# Substitutions in an antibody Fv against cysteine dioxygenase

The binder covers a mostly helical surface near the start of the sequence of a cysteine dioxygenase from Rhabditida. Glutamates and aspartates make this surface strongly acidic, and among them lies a small hydrophobic patch of leucine and isoleucine. All structures and binding effects here are computed predictions, not experimental findings.

Target sequence: MDTLIRKLREIFEDDEIDIDEVRLLLESYSSCKADWKKYAHFDPHKYTRNLVDRGNGKYNLMILCWAPGLGSNIHDHTNSHCFVKVLDGTLRESRFAWPETEDTVPMKQISQTDALTNDVTYMSDELGLHRMENPSHVENAVSLHLYIPPYQDCQIFDQRTGVKQTCTVTFYTKYGRKVDYRGSKEGKLKHVDTSGPSICGSSHHSASG

Starting Fv: VH: EVKLLESGPGLVAPSESLSITCTISGFSLTRYGVSWIRQPPGKGLEWLGVIGKDGDTYFNSLFKSRLSITRDNSKSQVFLEMDSLQTDDTAMYYCAKVNLLGALSYWGQGTSVTVSS VL: EIVMTQSPKFMSTSIGDRVNITCKATQNIGKYLTWYQQKPGQSPQALIFLAKVQSTGVPARFTGSGSGTDFTLTINNVKSEDLADYFCLQHSSGVSTFGSGTKLEIK

Backbone model:
Amino acid sequence: MDTLIRKLREIFEDDEIDIDEVRLLLESYSSCKADWKKYAHFDPHKYTRNLVDRGNGKYNLMILCWAPGLGSNIHDHTNSHCFVKVLDGTLRESRFAWPETEDTVPMKQISQTDALTNDVTYMSDELGLHRMENPSHVENAVSLHLYIPPYQDCQIFDQRTGVKQTCTVTFYTKYGRKVDYRGSKEGKLKHVDTSGPSICGSSHHSASG
Amino acid sequence: EVKLLESGPGLVAPSESLSITCTISGFSLTRYGVSWIRQPPGKGLEWLGVIGKDGDTYFNSLFKSRLSITRDNSKSQVFLEMDSLQTDDTAMYYCAKVNLLGALSYWGQGTSVTVSS
Amino acid sequence: EIVMTQSPKFMSTSIGDRVNITCKATQNIGKYLTWYQQKPGQSPQALIFLAKVQSTGVPARFTGSGSGTDFTLTINNVKSEDLADYFCLQHSSGVSTFGSGTKLEIK
């Protein structure tokens, strides 16, 4: 993990990013639980987003933890590159076309693929929309996500209607530690819910299509 | 944008030395290595050697006794020197960027070297 | 010292065919094999990194497979622009080695 982060930072020292080298670096990493265990924090009801590295503001590297049956909403990537590497278990990626009309019609699924441990996938808004989910009823899944550049907001989509809404993404942990609220005297309650797009939350597993 | 450009003498007499300069832009020699490759006319690619980001060099054993690879990081230049040239050293000579996994990701256009009296 | 044995040396094929080019290493190089295409009069260009990862912009009909000692480049649905020389490169250590090359001609 530390070697991976160091090499990522080297790639991003230049203004122009070599996407091939980024993909190759992720492909070359062999998952080792000891490397990423400190970042892996599960919630039984929603997937979690755990920040690993920010790369001088040029990317977000994070680990997502998926208890059995959990999945994301169908979402875009806010003009960012999205790489996903499975670190443990299996993740199912369902890809969807962008809605073309303002009428409420079911979204068209264009593919469904199971990514195994160490597989790397790539998504961008040019390729469409996707949902990620843990298809297992009994096993956890863990994935490494790289977003270039970082984003705070994305769109989520209702599969049955194609209706979208804006969602703010948050973190469950940063650098291996839960985002914490202490009895702050600032007069503001800080919320710790960081799983998935925070407004939208994690959905339970939807193994039936 | 990553670019590499070879500049060499074109024509070299037998038994003399070859010196080729690779001028690079779009990446730093302190972060990436540069490799040298040649291709005799109508033949395959021959890997000659590399200078790594730390200044360490590695050479093809067939050429090791005749090769030197050096660099000037401040001028963004890498230098290939080869001694005791013979006619079978006639080739197109390339420099290439070595990515963090050791692959040759970007190549120069090459410079032709003919060894003839 | 790692030797790369590439075959065939020469292949003549028709548009729409499937072509397989192989490289065999004398010792285990893991996945550290890169495939290059060199069109006439041009510098080599990377096609496939790490045995199987396509370079950006490479058509999906180019695929790579293998690990350890045996590697294959597959060209599906060959097109006229695929006329080129093809080379593998092992880069598992500080010294790299090219295969001898394959000349592909299109009829």

Residues are numbered sequentially along each chain, not by an antibody numbering scheme. At the start, heavy-chain CDR-H1 and CDR-H2 face target Glu10, Glu13, Asp14 and Glu21, while CDR-H3 reaches target Ile11 and Leu24. The light chain lies along the stretch from target Asp20 to Ser28. Each trial is built on and compared with the baseline, the best design so far.

Trial 1. Heavy-chain Lys53→Arg + Leu100→Val is predicted to strengthen the interaction with the target. In CDR-H2, the lysine forms a salt bridge with target Glu10; arginine keeps it, rests against that residue and also pairs with target Glu13, plausibly because its broad charged group can span neighbouring acids. In CDR-H3, the shorter valine gives up packing against target Lys7 but retains it against Ile11 and Glu21, along with a backbone hydrogen bond to Glu21. Elsewhere, heavy-chain Leu101 gains contact with target Leu25, and the light chain loses some hydrogen bonding to target Asp20. Neither substitution can be credited alone, and both enter the baseline.

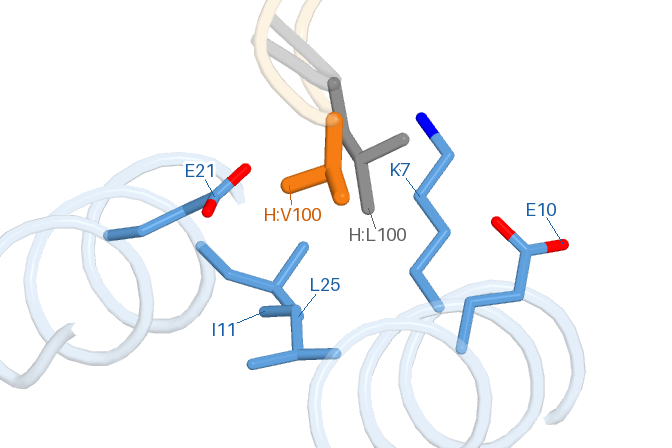
Heavy-chain Leu100→Val is shown near target Lys7, Ile11 and Glu21, with the old side chain gray, the new one orange and target residues blue. Each close-up shows one of several predicted models, with close polar atoms joined by dashes; the text follows the consensus of the predictions, so the two can differ.

Trial 2. The light-chain Leu50→Gln variant shows greatly reduced predicted binding. This CDR-L2 leucine lies against target Leu24, Glu27 and Ser28. The variant cannot be placed reliably, so its contacts are unknown, but a polar amide is probably a poor replacement for a hydrocarbon beside target Leu24. Leucine stays.

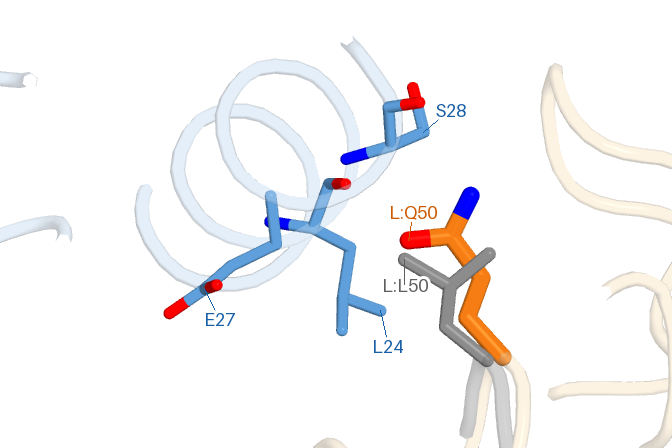
Light-chain Leu50→Gln is overlaid on the earlier pose beside target Leu24, Glu27 and Ser28.

Trial 3. For heavy-chain Leu101→Ser + light-chain Thr56→Glu, the computed binding outcome against the baseline is a loss. The CDR-H3 leucine covers target Leu24, Leu25 and Ser28, whereas serine only grazes Leu24 and Ser28. In CDR-L2, threonine hydrogen-bonds to target Asp20; glutamate does so through its backbone and gains a salt bridge with target Arg23, but brings negative charge close to Asp20. Lost packing and charge repulsion could each contribute, and neither substitution is kept.

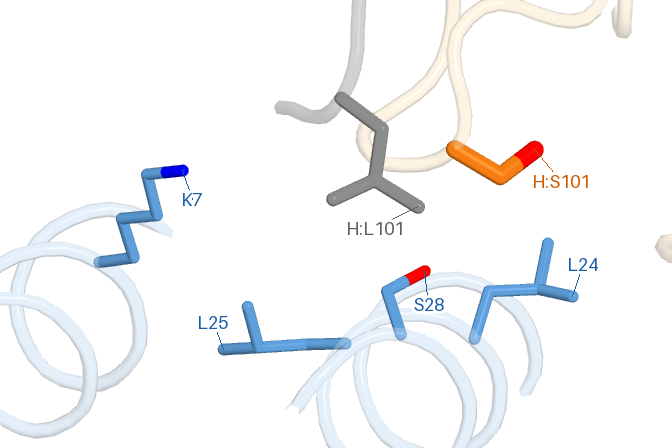
Heavy-chain Leu101→Ser is shown with target Lys7, Leu24, Leu25 and Ser28.

Trial 4. According to the prediction, heavy-chain Arg53→Lys + Tyr106→Ala binds about as well as the baseline. Lysine keeps the salt bridge to target Glu10, loses the one to Glu13 and sits near the positive target Arg6. The CDR-H3 tyrosine only brushes target Asp18, and alanine makes no lasting contact. Neither arginine's extra reach nor the tyrosine ring seems essential, although their effects could offset each other. The baseline is unchanged.

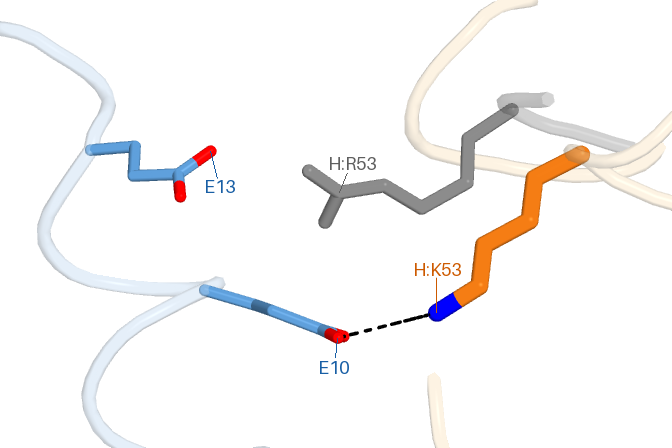
Heavy-chain Arg53→Lys is shown with target Glu10 and Glu13.

Trial 5. The thing to know about heavy-chain Asn99→Leu + Leu101→Met is that it sharply weakens the modelled interaction. In the baseline, the asparagine lightly touches target Glu21 and Leu24, while the leucine sits on the hydrophobic patch. No dependable arrangement emerges for the variant. These substitutions may disturb the shape or fit of CDR-H3, but this trial cannot separate them, and both are dropped.

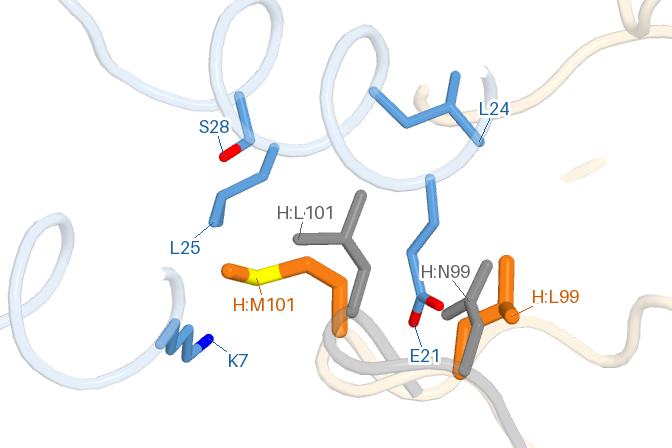
Heavy-chain Asn99→Leu + Leu101→Met is overlaid on the earlier pose near target Glu21, Leu24, Leu25 and Ser28.

Trial 6. The heavy-chain Tyr32→Arg variant shows improved predicted binding. The CDR-H1 tyrosine touches and hydrogen-bonds to target Glu21, and arginine replaces this with a salt bridge. A positive charge probably suits this acidic spot better than a neutral ring does. Heavy-chain Val100 also gains packing with target Leu25, and the backbone of light-chain Gln54 gains a hydrogen bond to target Arg23. The arginine joins the baseline.

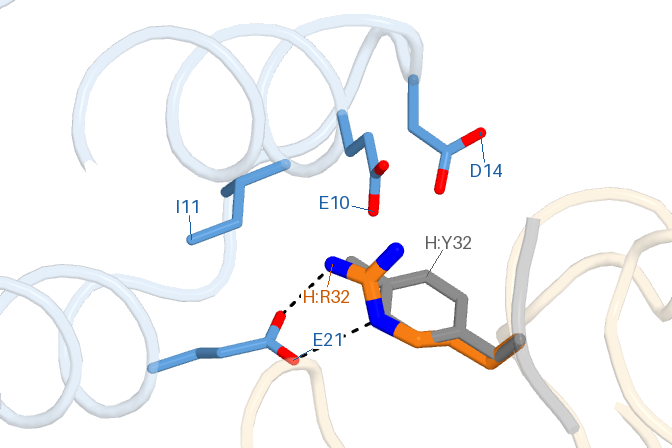
Heavy-chain Tyr32→Arg is shown with target Glu10, Ile11, Asp14 and Glu21.

Trial 7. For heavy-chain Leu101→Tyr + light-chain Phe49→Trp, the predicted binding outcome is a loss. Tyrosine still meets target Leu24 and hydrogen-bonds to the backbone of Leu25, but lacks leucine's packing against Leu25 and Ser28. At the framework position, tryptophan keeps phenylalanine's contact with target Leu24 and adds packing and a hydrogen bond to Asp20. The binder shifts, however, and despite new contacts elsewhere, heavy-chain Arg53 loses its salt bridges to target Glu10 and Glu13. The added bulk may not fit the original arrangement. Neither substitution is kept.

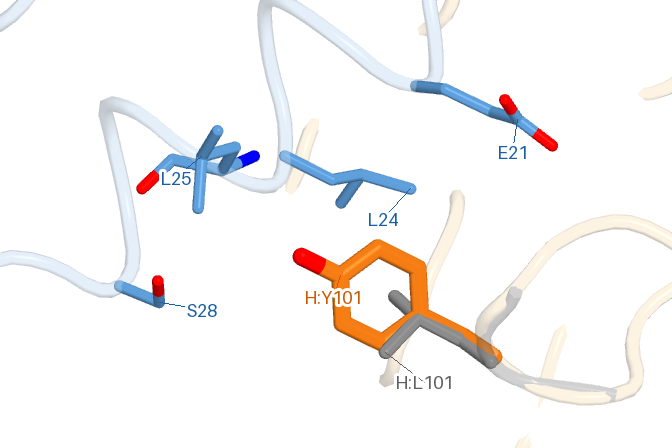
Heavy-chain Leu101→Tyr is shown near target Glu21, Leu24, Leu25 and Ser28, with the old binder overlaid on the new pose.

Trial 8. According to the prediction, light-chain Gly94→Gln binds much like the baseline. Neither residue at this CDR-L3 position makes a persistent contact with the target, which probably explains the indifference. Glycine remains.

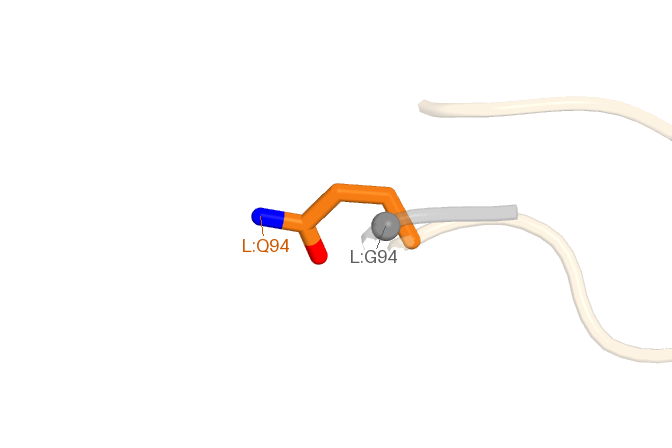
Light-chain Gly94→Gln is shown with no target residue close enough to draw.

Trial 9. Light-chain Phe49→Thr is expected to weaken the interaction. Both side chains touch target Leu24, so the contacts alone do not explain the result. A small, partly polar threonine may cover that leucine less fully than a phenyl ring. Phenylalanine stays.

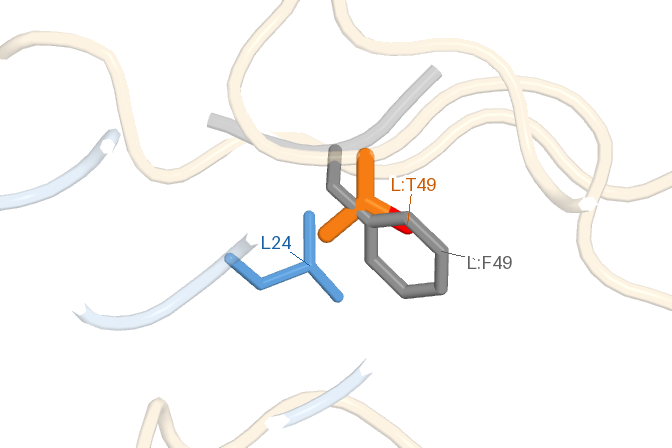
Light-chain Phe49→Thr is shown beside target Leu24.

Trial 10. The light-chain Ser55→Leu variant shows essentially unchanged computed binding. The CDR-L2 serine skims target Arg23, whereas leucine settles against target Asp20 and Leu24. Meanwhile, heavy-chain Arg31 loses its salt bridge to target Asp14, heavy-chain Val100 its packing with target Leu25, and light-chain Thr56 its hydrogen bond to target Asp20. Gains and losses appear to cancel, and serine is retained.

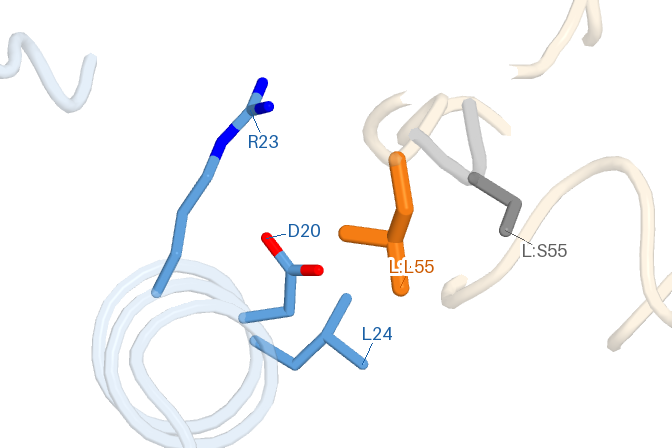
Light-chain Ser55→Leu is shown with target Asp20, Arg23 and Leu24.

Trial 11. For heavy-chain Asn99→Gly + Tyr106→His, the modelled binding outcome is a large loss. In the current baseline the asparagine rests against target Glu21, which glycine hardly reaches. Histidine, like tyrosine, only grazes target Asp18, and heavy-chain Val100 loses its packing with target Leu25. These changes seem small for such an effect; glycine might also loosen CDR-H3, though the pair leaves the cause open. Both are discarded.

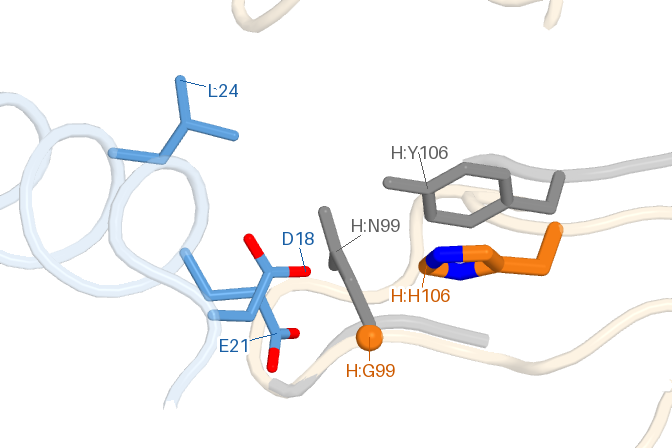
Heavy-chain Asn99→Gly + Tyr106→His is shown with target Asp18, Glu21 and Leu24.

Trial 12. According to the prediction, heavy-chain Asn99→Gln binds far worse than the baseline. Glutamine keeps the amide and still lies against target Glu21. Yet heavy-chain Val100 loses packing with target Leu25, heavy-chain Leu101 loses it with target Ser28, and heavy-chain Arg31 loses its salt bridge to target Asp14, which pairs with heavy-chain Lys97. This single substitution isolates the position, suggesting that asparagine's exact size and shape help seat the loop. Asparagine stays.

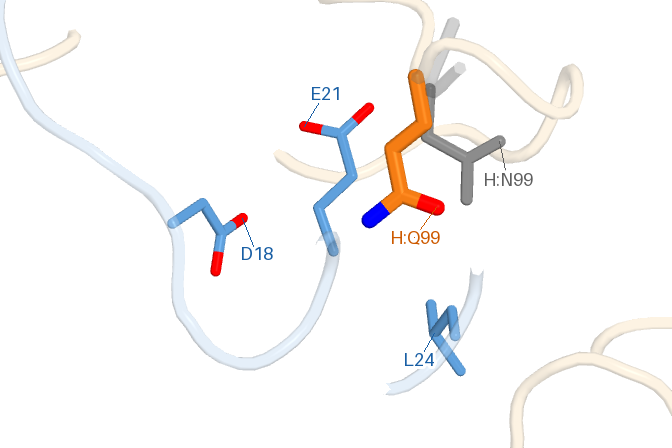
Heavy-chain Asn99→Gln is shown with target Asp18, Glu21 and Leu24.

Trial 13. The thing to know about heavy-chain Arg31→His is that it strengthens the predicted interaction. The CDR-H1 arginine lies against target Glu13 and Asp14 and forms salt bridges with them. Histidine keeps the Glu13 packing and hydrogen-bonds to Asp14, while heavy-chain Val100 loses packing with target Leu25. These contacts do not explain the gain. Perhaps a compact, mostly neutral ring is easier to accommodate beside heavy-chain Arg32. Histidine enters the baseline.

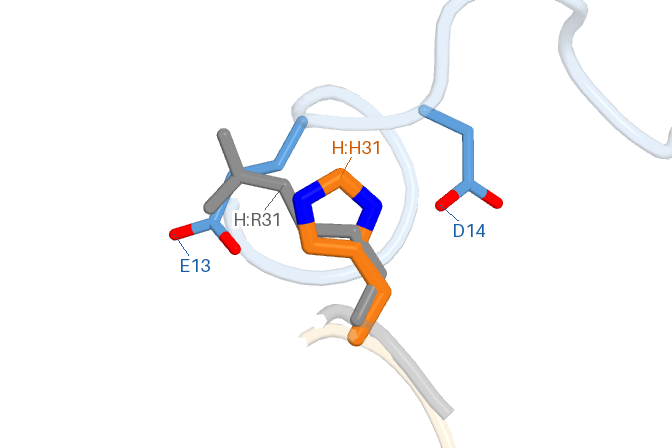
Heavy-chain Arg31→His is shown with target Glu13 and Asp14.

Trial 14. The heavy-chain Asn99→His + Val100→Gly variant shows greatly reduced predicted binding. Both baseline residues touch target Glu21, and the valine also meets target Ile11 and makes backbone hydrogen bonds to target Lys7 and Glu21. The variant's placement is too uncertain to assign contacts. Losing the asparagine, the valine's hydrophobic side chain or both could unseat CDR-H3, and neither substitution is kept.

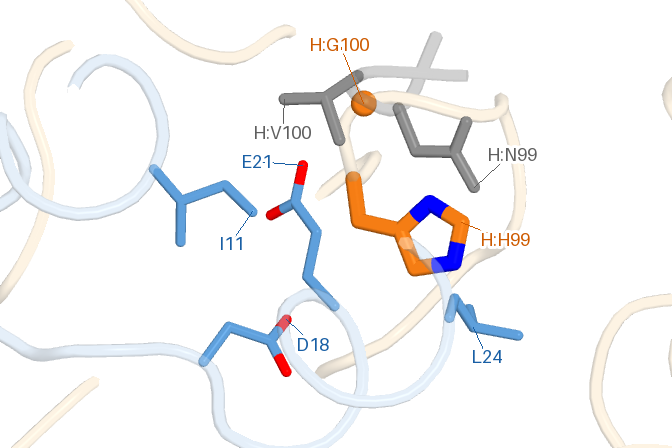
Heavy-chain Asn99→His + Val100→Gly is overlaid on the earlier pose near target Ile11, Asp18, Glu21 and Leu24.

The best design overall carries heavy-chain Arg31→His + Tyr32→Arg + Lys53→Arg + Leu100→Val, with the light chain unchanged. It is predicted to bind far better than the starting design, and its interface is modelled with confidence.

Final Fv: VH: EVKLLESGPGLVAPSESLSITCTISGFSLTHRGVSWIRQPPGKGLEWLGVIGRDGDTYFNSLFKSRLSITRDNSKSQVFLEMDSLQTDDTAMYYCAKVNVLGALSYWGQGTSVTVSS VL: EIVMTQSPKFMSTSIGDRVNITCKATQNIGKYLTWYQQKPGQSPQALIFLAKVQSTGVPARFTGSGSGTDFTLTINNVKSEDLADYFCLQHSSGVSTFGSGTKLEIK

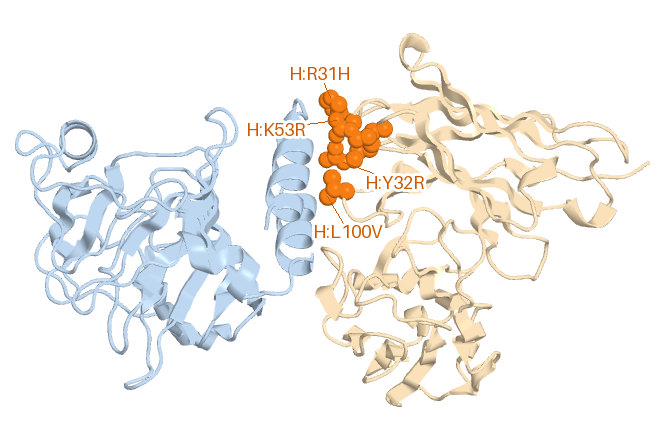
The final complex is shown with the target pale blue, the binder pale orange and side chains that differ from the start as orange spheres.

Over the acidic part of this target, the predictions favor well-placed positive and polar side chains: arginine at heavy-chain 32 for target Asp14 and Glu21, and arginine, or possibly lysine, at heavy-chain 53 for target Glu10. More charge is not always preferred, since histidine outperforms arginine at heavy-chain 31 when Arg32 is present. In CDR-H3, they favor asparagine at heavy-chain 99, followed by the aliphatic Val100 and Leu101 over target Ile11, Leu24 and Leu25. Hydrophobic light-chain Phe49, Leu50 and Val53 surround target Leu24, while light-chain Lys31 and Thr56 supply hydrogen bonds at the edges.

The predictions argue against replacing heavy-chain Asn99, even with glutamine, and against polar replacements for light-chain Phe49 or Leu50. Paired substitutions also caution, less directly, against shrinking heavy-chain Val100 or Leu101, crowding target Leu24 with larger rings, or placing an acid beside target Asp20.